# Recognition of YjaB by a helical minibinder

The target was the putative N-acetyltransferase YjaB: MGQHSVIHTPRQRDYVELTRVWEASVRATHDFLPDSYIELLKNLVLTRYLDAVMLVCTKDSRQRITGFAGVAVGKIEMLFIDPAHRGQGLGKQLLRYAMEQFNADQLDVNEQNTQALAFYLKQGFEVVGRSEVDGMDQPYPLLHMRLRQNQQRSQHA

The starting design was a 63-residue minibinder: METAEERAKREEDEAAEKYSDPREQLEARKRVMRRLMKEEVRRNGLENVPESLILYLLFGLFI

In silico complex, binder last:
């Protein structure tokens, strides 16, 4: 049985650390990207996108951030787990919190991210649409997912 | 003098103001962010990287 992390609400002073979790996640799966490109995107995350969402995060025993989620208007816009802490159920913890506390029932996932797609299908989301993004000969289509209609909590006081 | 960050915030706010629905407001902001991102990619000589990859990396779900 693993140790469960308490869900925390990041403040602006935590944004640099959140952005480092984002960077680690991206570099672990996209090591071919030029450093200058990663630095450009990192700056956008730090200065613009973290302010555009409601944030929650997980921390390890040393109070270091291990993952975070960003939610806006019922939609999960960001979910990033530090690669060193993957496989420990942190994604599920953050997702369940967003669903229960922020009423998040929608998300988009890149079609090519088959691992994330499988994860969301397992959590009760279903594909309800697909859109192509502007692109090259090899576009990166988005799958639009929504929590299935009958996924209501049955807990009542 | 307006910084790039201040310009981005202003343009996002202006675009969102055209809508009353919060979902439409957020989508309007995303369209502005996408456009300004394209400009920044060009300014930094990175136009050989697909634009769709930019959105995937920024709004990705990496678990």
């Amino acid at each position: 049985m693993g140790q469960h992390s308490v869900i925390h609400t990041p403040r602006q002073r935590d944004y640099v650390e959140l952005t480092r979790v984002w960077e680690a996640s991206v570099r672990a799966t996209h090591d071919f990207l030029p450093d200058s490109y990663i630095e450009l995107l990192k700056n956008l995350v730090l200065t613009r996108y973290l302010d555009a969402v409601m944030l929650v995060c997980t921390k390890d025993s040393r109070q270091r951030i291990t993952g975070f989620a960003g939610v806006a208007v019922g939609k999960i816009e960001m979910l990033f787990i530090d690669p060193a802490h993957r496989g420990q159920g942190l994604g599920k913890q953050l997702l369940r919190y967003a669903m229960e506390q922020f009423n998040a029932d929608q998300l988009d996932v890149n079609e090519q991210n088959t691992q994330a797609l499988a994860f969301y299908l397992k959590q009760g989301f279903e594909v309800v649409g697909r859109s192509e993004v502007d692109g090259m000969d090899q576009p990166y289509p988005l799958l639009h997912m929504r929590l299935r209609q009958n996924q209501q909590r049955s807990q009542h006081a | 003098m307006e910084t790039a960050e201040e310009r981005a915030k202003r343009e996002e706010d202006e675009a969102a103001e055209k809508y009353s629905d919060p979902r439409e407001q957020l989508e309007a902001r995303k369209r502005v962010m996408r456009r300004l991102m394209k400009e920044e990619v060009r300014r930094n000589g990175l136009e050989n990287v697909p634009e769709s990859l930019i959105l995937y990396l920024l709004f990705g779900l990496f678990i």

The site on YjaB included a helical face bearing Y37, L40, L41, L44 and Y49, a strand running through E77 and L79, and a loop containing D134 and Y140. The binder's second helix lay along the helical face, its third helix began beside the loop, and its tail met the strand. All structures and changes in binding described here were computed by a model that assessed predicted interfaces, and none was measured.

## The central strand and its surroundings

The first variant, F59N, replaced a third-helix phenylalanine that rested against target Y49. It was predicted to bind more weakly and was set aside. The model could not place this variant reliably, so loss of the aromatic contact was only a possible explanation.

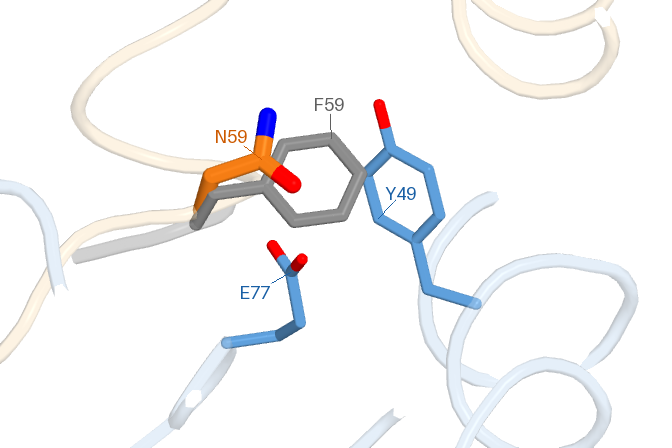
F59N is shown near target Y49 and E77, with the old side chain gray, the new one orange and target residues blue. Dashes in these pictures mark polar contacts in a single prediction; some don't hold up in repeat predictions, and the text doesn't count them.

L26F and Y56F came together. Binder L26 only grazed target A72, V73 and E77, while binder Y56 lay against target H30 and N110. The pair was expected to enhance affinity and became the best design so far. F26 settled against target A52, A72 and E77, and F56 kept the tyrosine's partners. Binder F59 also gained contact with target E77, while binder I54 left target Y37. The larger side chain at 26 may have filled spare room, but neither mutation was tested alone.

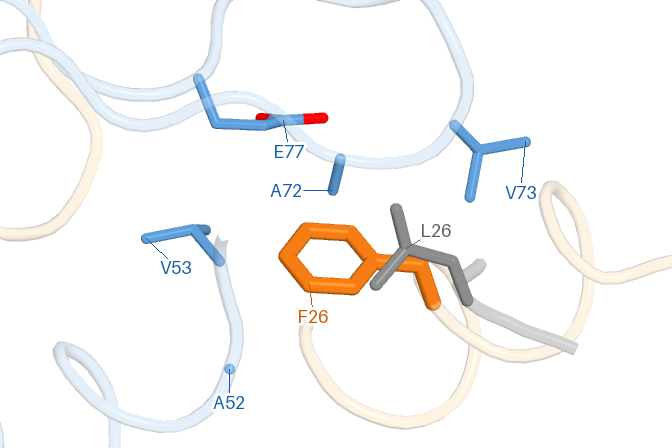
L26F is shown with target A52, V53, A72, V73 and E77.

The next variant combined K30F, N44Q and L61F. Binder K30 formed a salt bridge with target E77, close to target K75; binder N44 brushed target L40; and binder L61 nestled among target M78, L79, L107 and Y120. By the model, this variant was far less likely to bind, and it was dropped. No dependable structure emerged. Removing the salt bridge or crowding the leucine's pocket could each have contributed.

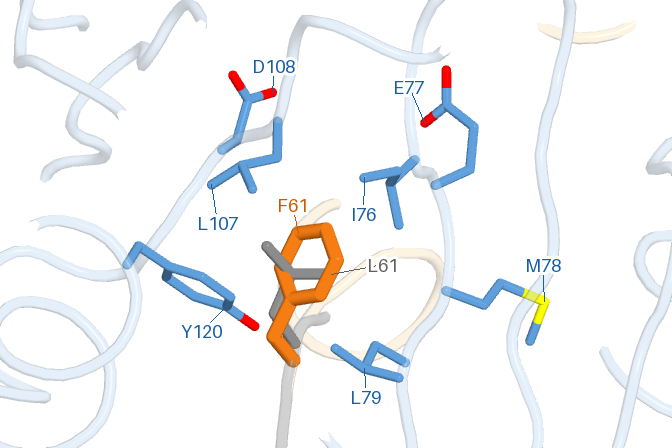
L61F is shown among target residues including M78, L79, L107 and Y120.

S52T and F62H altered a serine touching target Y140 and a tail phenylalanine surrounded by target S25, V26, H30 and F80. The variant came out far behind in the prediction and was discarded. T52 hydrogen-bonded to the backbone of target Y140. H62 retained backbone hydrogen bonds to target L79 and I81, but F80 was its only remaining packing partner, and binder M37 lost target L40. A smaller, more polar ring may have filled the pocket poorly, though the threonine could have shared the blame.

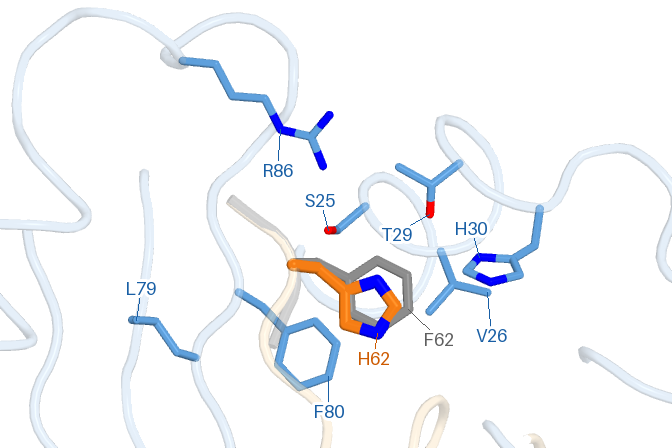
F62H is shown with target residues including S25, V26, H30 and F80.

## The helical face

M37F changed a second-helix methionine lying across target L40, L41 and L44. It was predicted to strengthen binding and was carried forward. The phenylalanine kept these leucines and added target Y37, while binder M33 and N44 gained contacts with target R48 and L40, respectively. A broad, rigid ring probably covered this hydrophobic patch more fully than a flexible methionine.

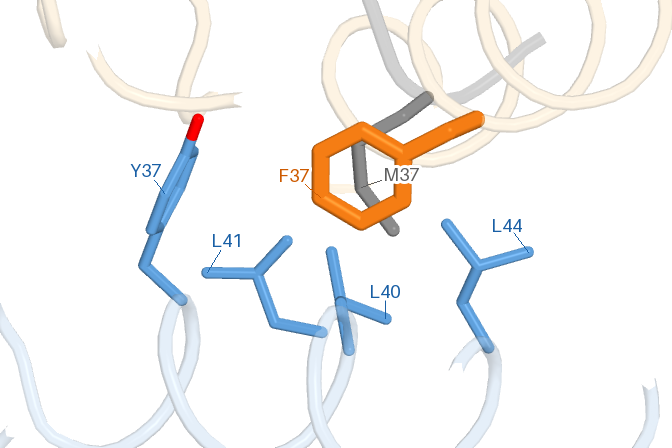
M37F is shown against target Y37, L40, L41 and L44.

L57V shortened a third-helix leucine that reached target V26, H30, L33 and L41 and hydrogen-bonded through its backbone to target W22. The mutation was expected to reduce affinity sharply, so leucine stayed. The bound arrangement was uncertain, but valine, which is shorter and less suited to a helix, plausibly could not span the same pocket.

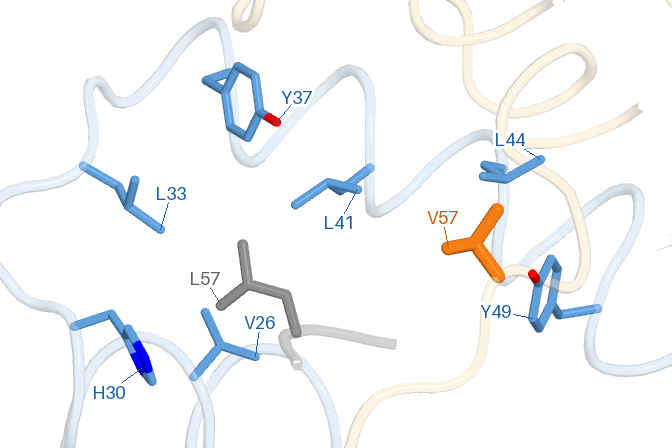
L57V is overlaid on the earlier design's pose, near target V26, H30, L33 and L41.

M33L replaced a second-helix methionine in contact with target R48 and Y49. Predicted binding was much weaker, and methionine was retained. The model settled on no clear complex. Since both side chains are hydrophobic, shape may have mattered: an unbranched methionine can bend into spaces that exclude leucine.

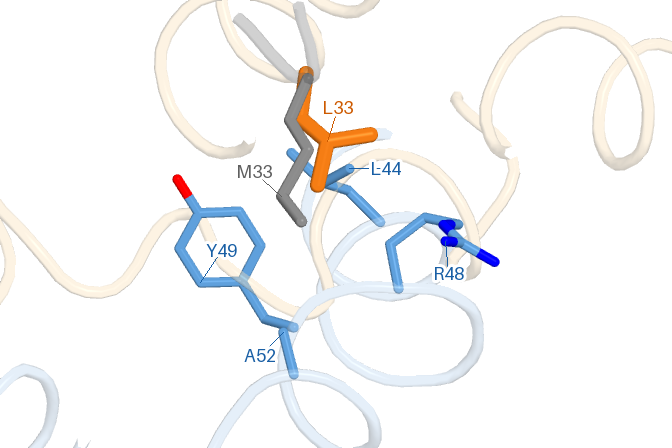
M33L is overlaid on the earlier design's pose, beside target L44, R48, Y49 and A52.

## The third helix and the rim

E5D was paired with a return to F59N. Binder E5, in the first helix, touched target T47, and binder F59 now leaned on target E77. This variant was predicted to bind more tightly than the best design so far, and both mutations were kept. D5 only skimmed target T47 and R48. Binder N59 and L61 each formed backbone hydrogen bonds with the backbone of target L79; L61 also reached target A116, while binder L58 lost target L44. Pairing with the strand may have helped. Because F59N alone had fallen behind earlier, either its effect depended on the other mutations or E5D supplied the gain.

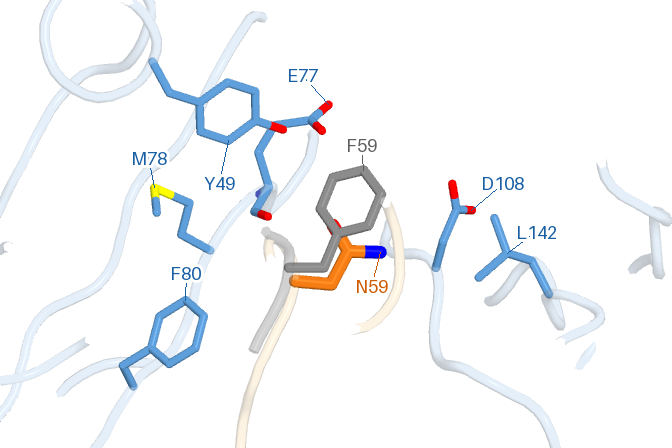
F59N is shown with target residues including Y49, E77, M78 and F80.

E51Y replaced a glutamate at the start of the third helix that had only glancing contact with target D134. The model rated the variant far less likely to bind, and it was abandoned. It had no reliable placement, and the glutamate's sparse contacts did not explain so large an effect.

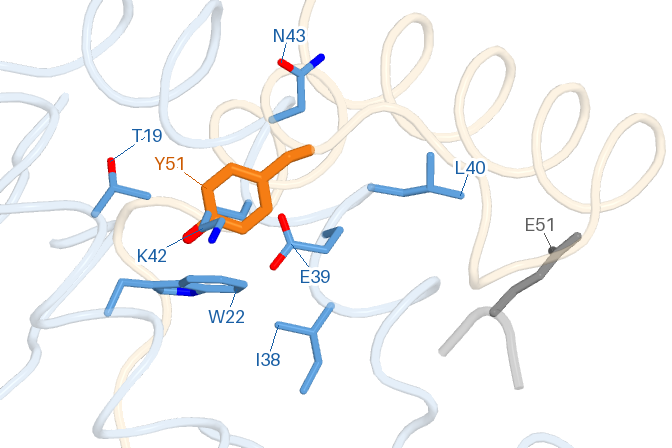
E51Y is overlaid on the earlier design's pose, with target residues including W22, I38, E39 and K42.

E40L and L58F changed a glutamate resting on target L40 and a leucine against target L41 and Y49. Together they were predicted to weaken binding and were not kept. The new leucine scarcely met target L40, and F58 made only faint contacts in another region, around target L79 and D108. Binder F56 lost target H30, and binder N59 and L61 lost their backbone bonds to target L79. The bulkier residue at 58 may have shifted the binder, although its effect was not isolated.

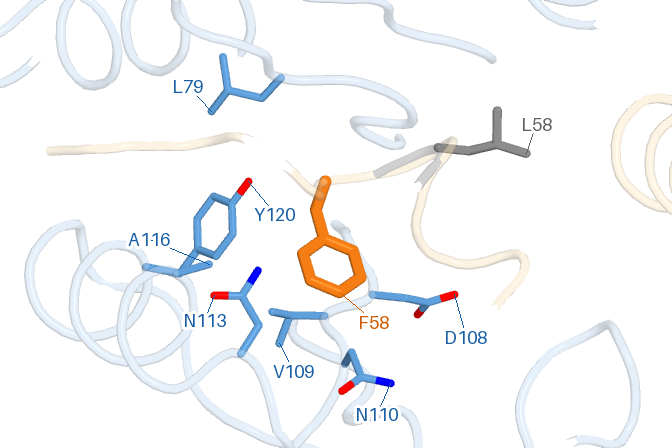
L58F is shown near target L79, D108, V109 and N110, with the old binder overlaid on the new pose.

R23T and S52V followed. Binder R23 formed a salt bridge with target E77, hydrogen-bonded to the backbone of target A72 and lay along target V73 and K75. Binder S52 touched target V133, Q138 and Y140. The pair fell far behind in the prediction and was rejected. No trustworthy structure resulted. Threonine lacks arginine's reach and charge, a plausible cause that could not be separated from the valine's effect.

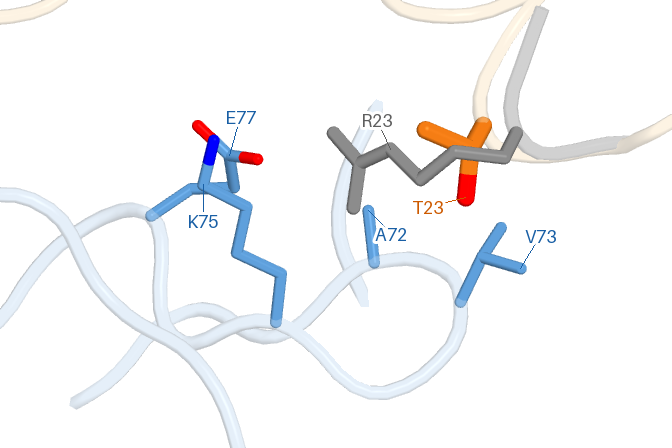
R23T is overlaid on the earlier design's pose, beside target A72, V73, K75 and E77.

F56S removed a ring that contacted target H30, N110 and N113. The variant came out ahead in the prediction and became the best design so far. Serine kept only target N110, but binder E27 gained a salt bridge with target K75 and binder I63 reached target Q115. A small polar residue may have suited these polar neighbors and let the binder settle differently.

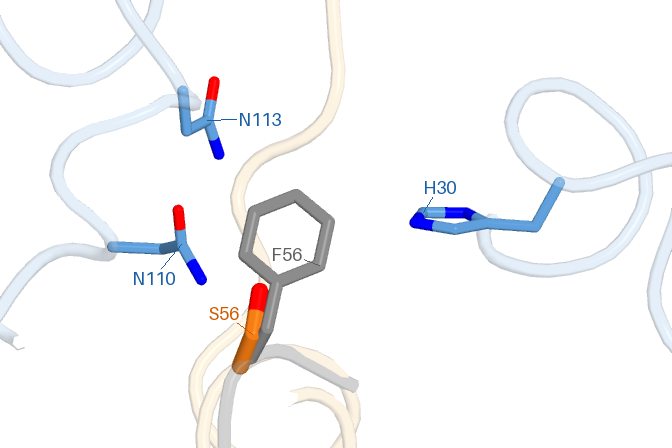
F56S is shown with target H30, N110 and N113.

## The tail and the Y140 loop

F26L, R34M and I63F were made together. Binder F26 contacted target A52, V53, A72 and E77; binder R34 formed a salt bridge with target D134; and the terminal I63 touched target Q115. The combination was expected to enhance affinity, and all three were retained. L26 made only light contacts and M34 no persistent ones, whereas F63 spread over target Q115, A116 and F119 and took over binder F62's backbone hydrogen bond to target R86. Binder E51 gained target V133, while binder E27 and K30 lost their links to target K75 and Y49. The terminal ring was a plausible, though unproven, source of the gain.

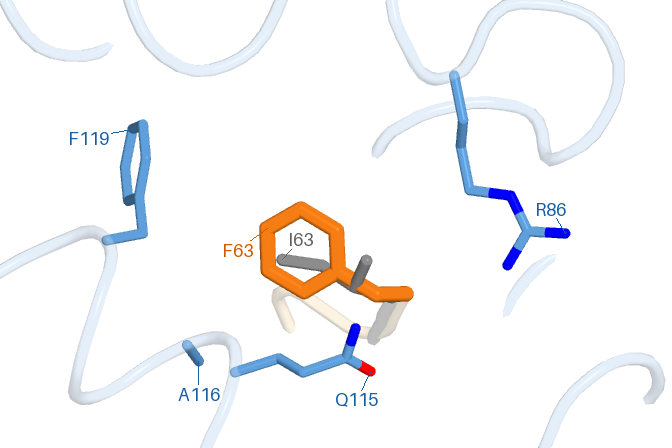
I63F is shown with target R86, Q115, A116 and F119.

S52M replaced a serine that touched target V133 and Y140 and hydrogen-bonded to target D134 and the Y140 backbone. Predicted binding was essentially unchanged, and serine stayed. Methionine lay against target S131, Y140 and L142 without those hydrogen bonds. Binder K30 regained target Y49, while binder E51 and L58 lost target V133 and L44. New packing apparently offset what was given up.

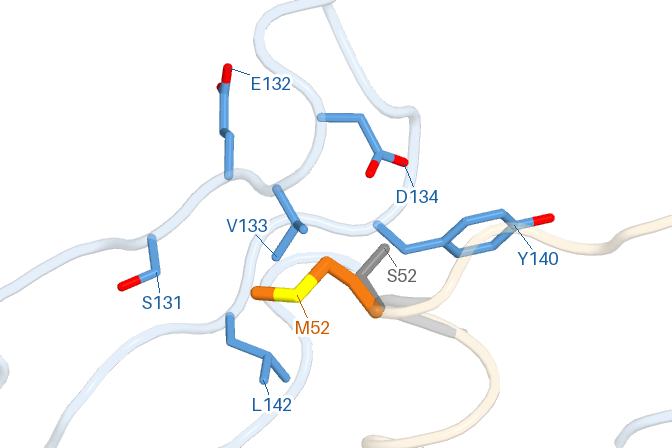
S52M is shown with target residues including S131, D134, Y140 and L142.

P50I and L53I altered a loop proline resting on target Y140 and a nearby leucine touching target F32 and Y140. The variant was predicted to bind far more weakly and was set aside. I50 still met Y140, but I53 kept only F32. Although binder L46 gained target P34, binder L58 lost target L44, and the tail lost backbone bonds from L61 to target L79 and from F63 to target R86. Losing proline's rigidity or changing the branching at 53 may have displaced the third helix and the tail beyond it.

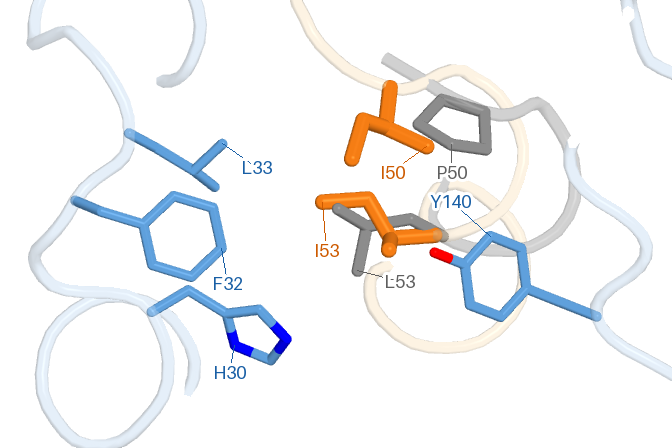
P50I and L53I are shown near target H30, F32, L33 and Y140, with the old binder overlaid on the new pose.

## The patch around target L40

F37K put lysine in place of the binder ring covering target Y37, L40, L41 and L44. It was expected to reduce affinity greatly, and phenylalanine remained. The model found no convincing bound arrangement. Burying a charge against this nonpolar patch was probably costly, consistent with the better predictions for methionine and phenylalanine.

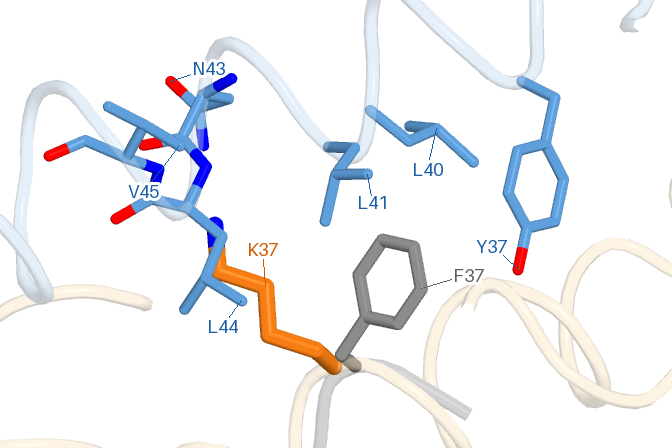
F37K is overlaid on the earlier design's pose, against target Y37, L40, L41 and L44.

## The interface as a whole

The best design overall carried E5D, R34M, M37F, Y56S, F59N and I63F, with position 26 restored to leucine. It came out far ahead of the starting design in the prediction, and its interface was modelled with confidence.

Its sequence was: METADERAKREEDEAAEKYSDPREQLEARKRVMMRLFKEEVRRNGLENVPESLILSLLNGLFF

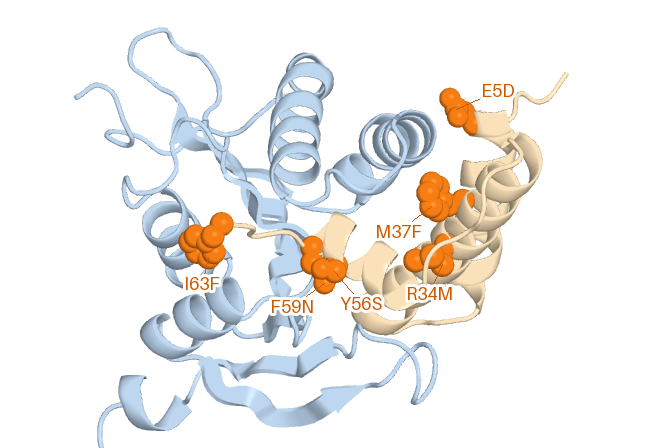
The final complex is shown with the target pale blue, the binder pale orange and side chains that differ from the start as orange spheres.

The predictions favored well-fitted hydrophobic side chains against YjaB's helical face: phenylalanine at binder position 37, methionine at 33 and leucine at 57, each supported by a single mutation. At binder position 56, beside target N110, they preferred a small polar serine to phenylalanine.

Combined mutations gave less direct support to the binder's R23 and K30 near target E77, its P50 and L53 at the Y140 loop, and its L58 on the helical face. The favored tail paired its backbone with target L79 and presented leucine at 61 and phenylalanines at 62 and 63. Binder position 52 accepted serine or methionine, while asparagine at 59 was favored only in the company of other mutations.

The predictions argued against lysine at binder position 37, a shorter side chain at 57, a branched one at 33 and tyrosine at 51, and, more tentatively, against added bulk at 58 or 61 or a polar ring at 62.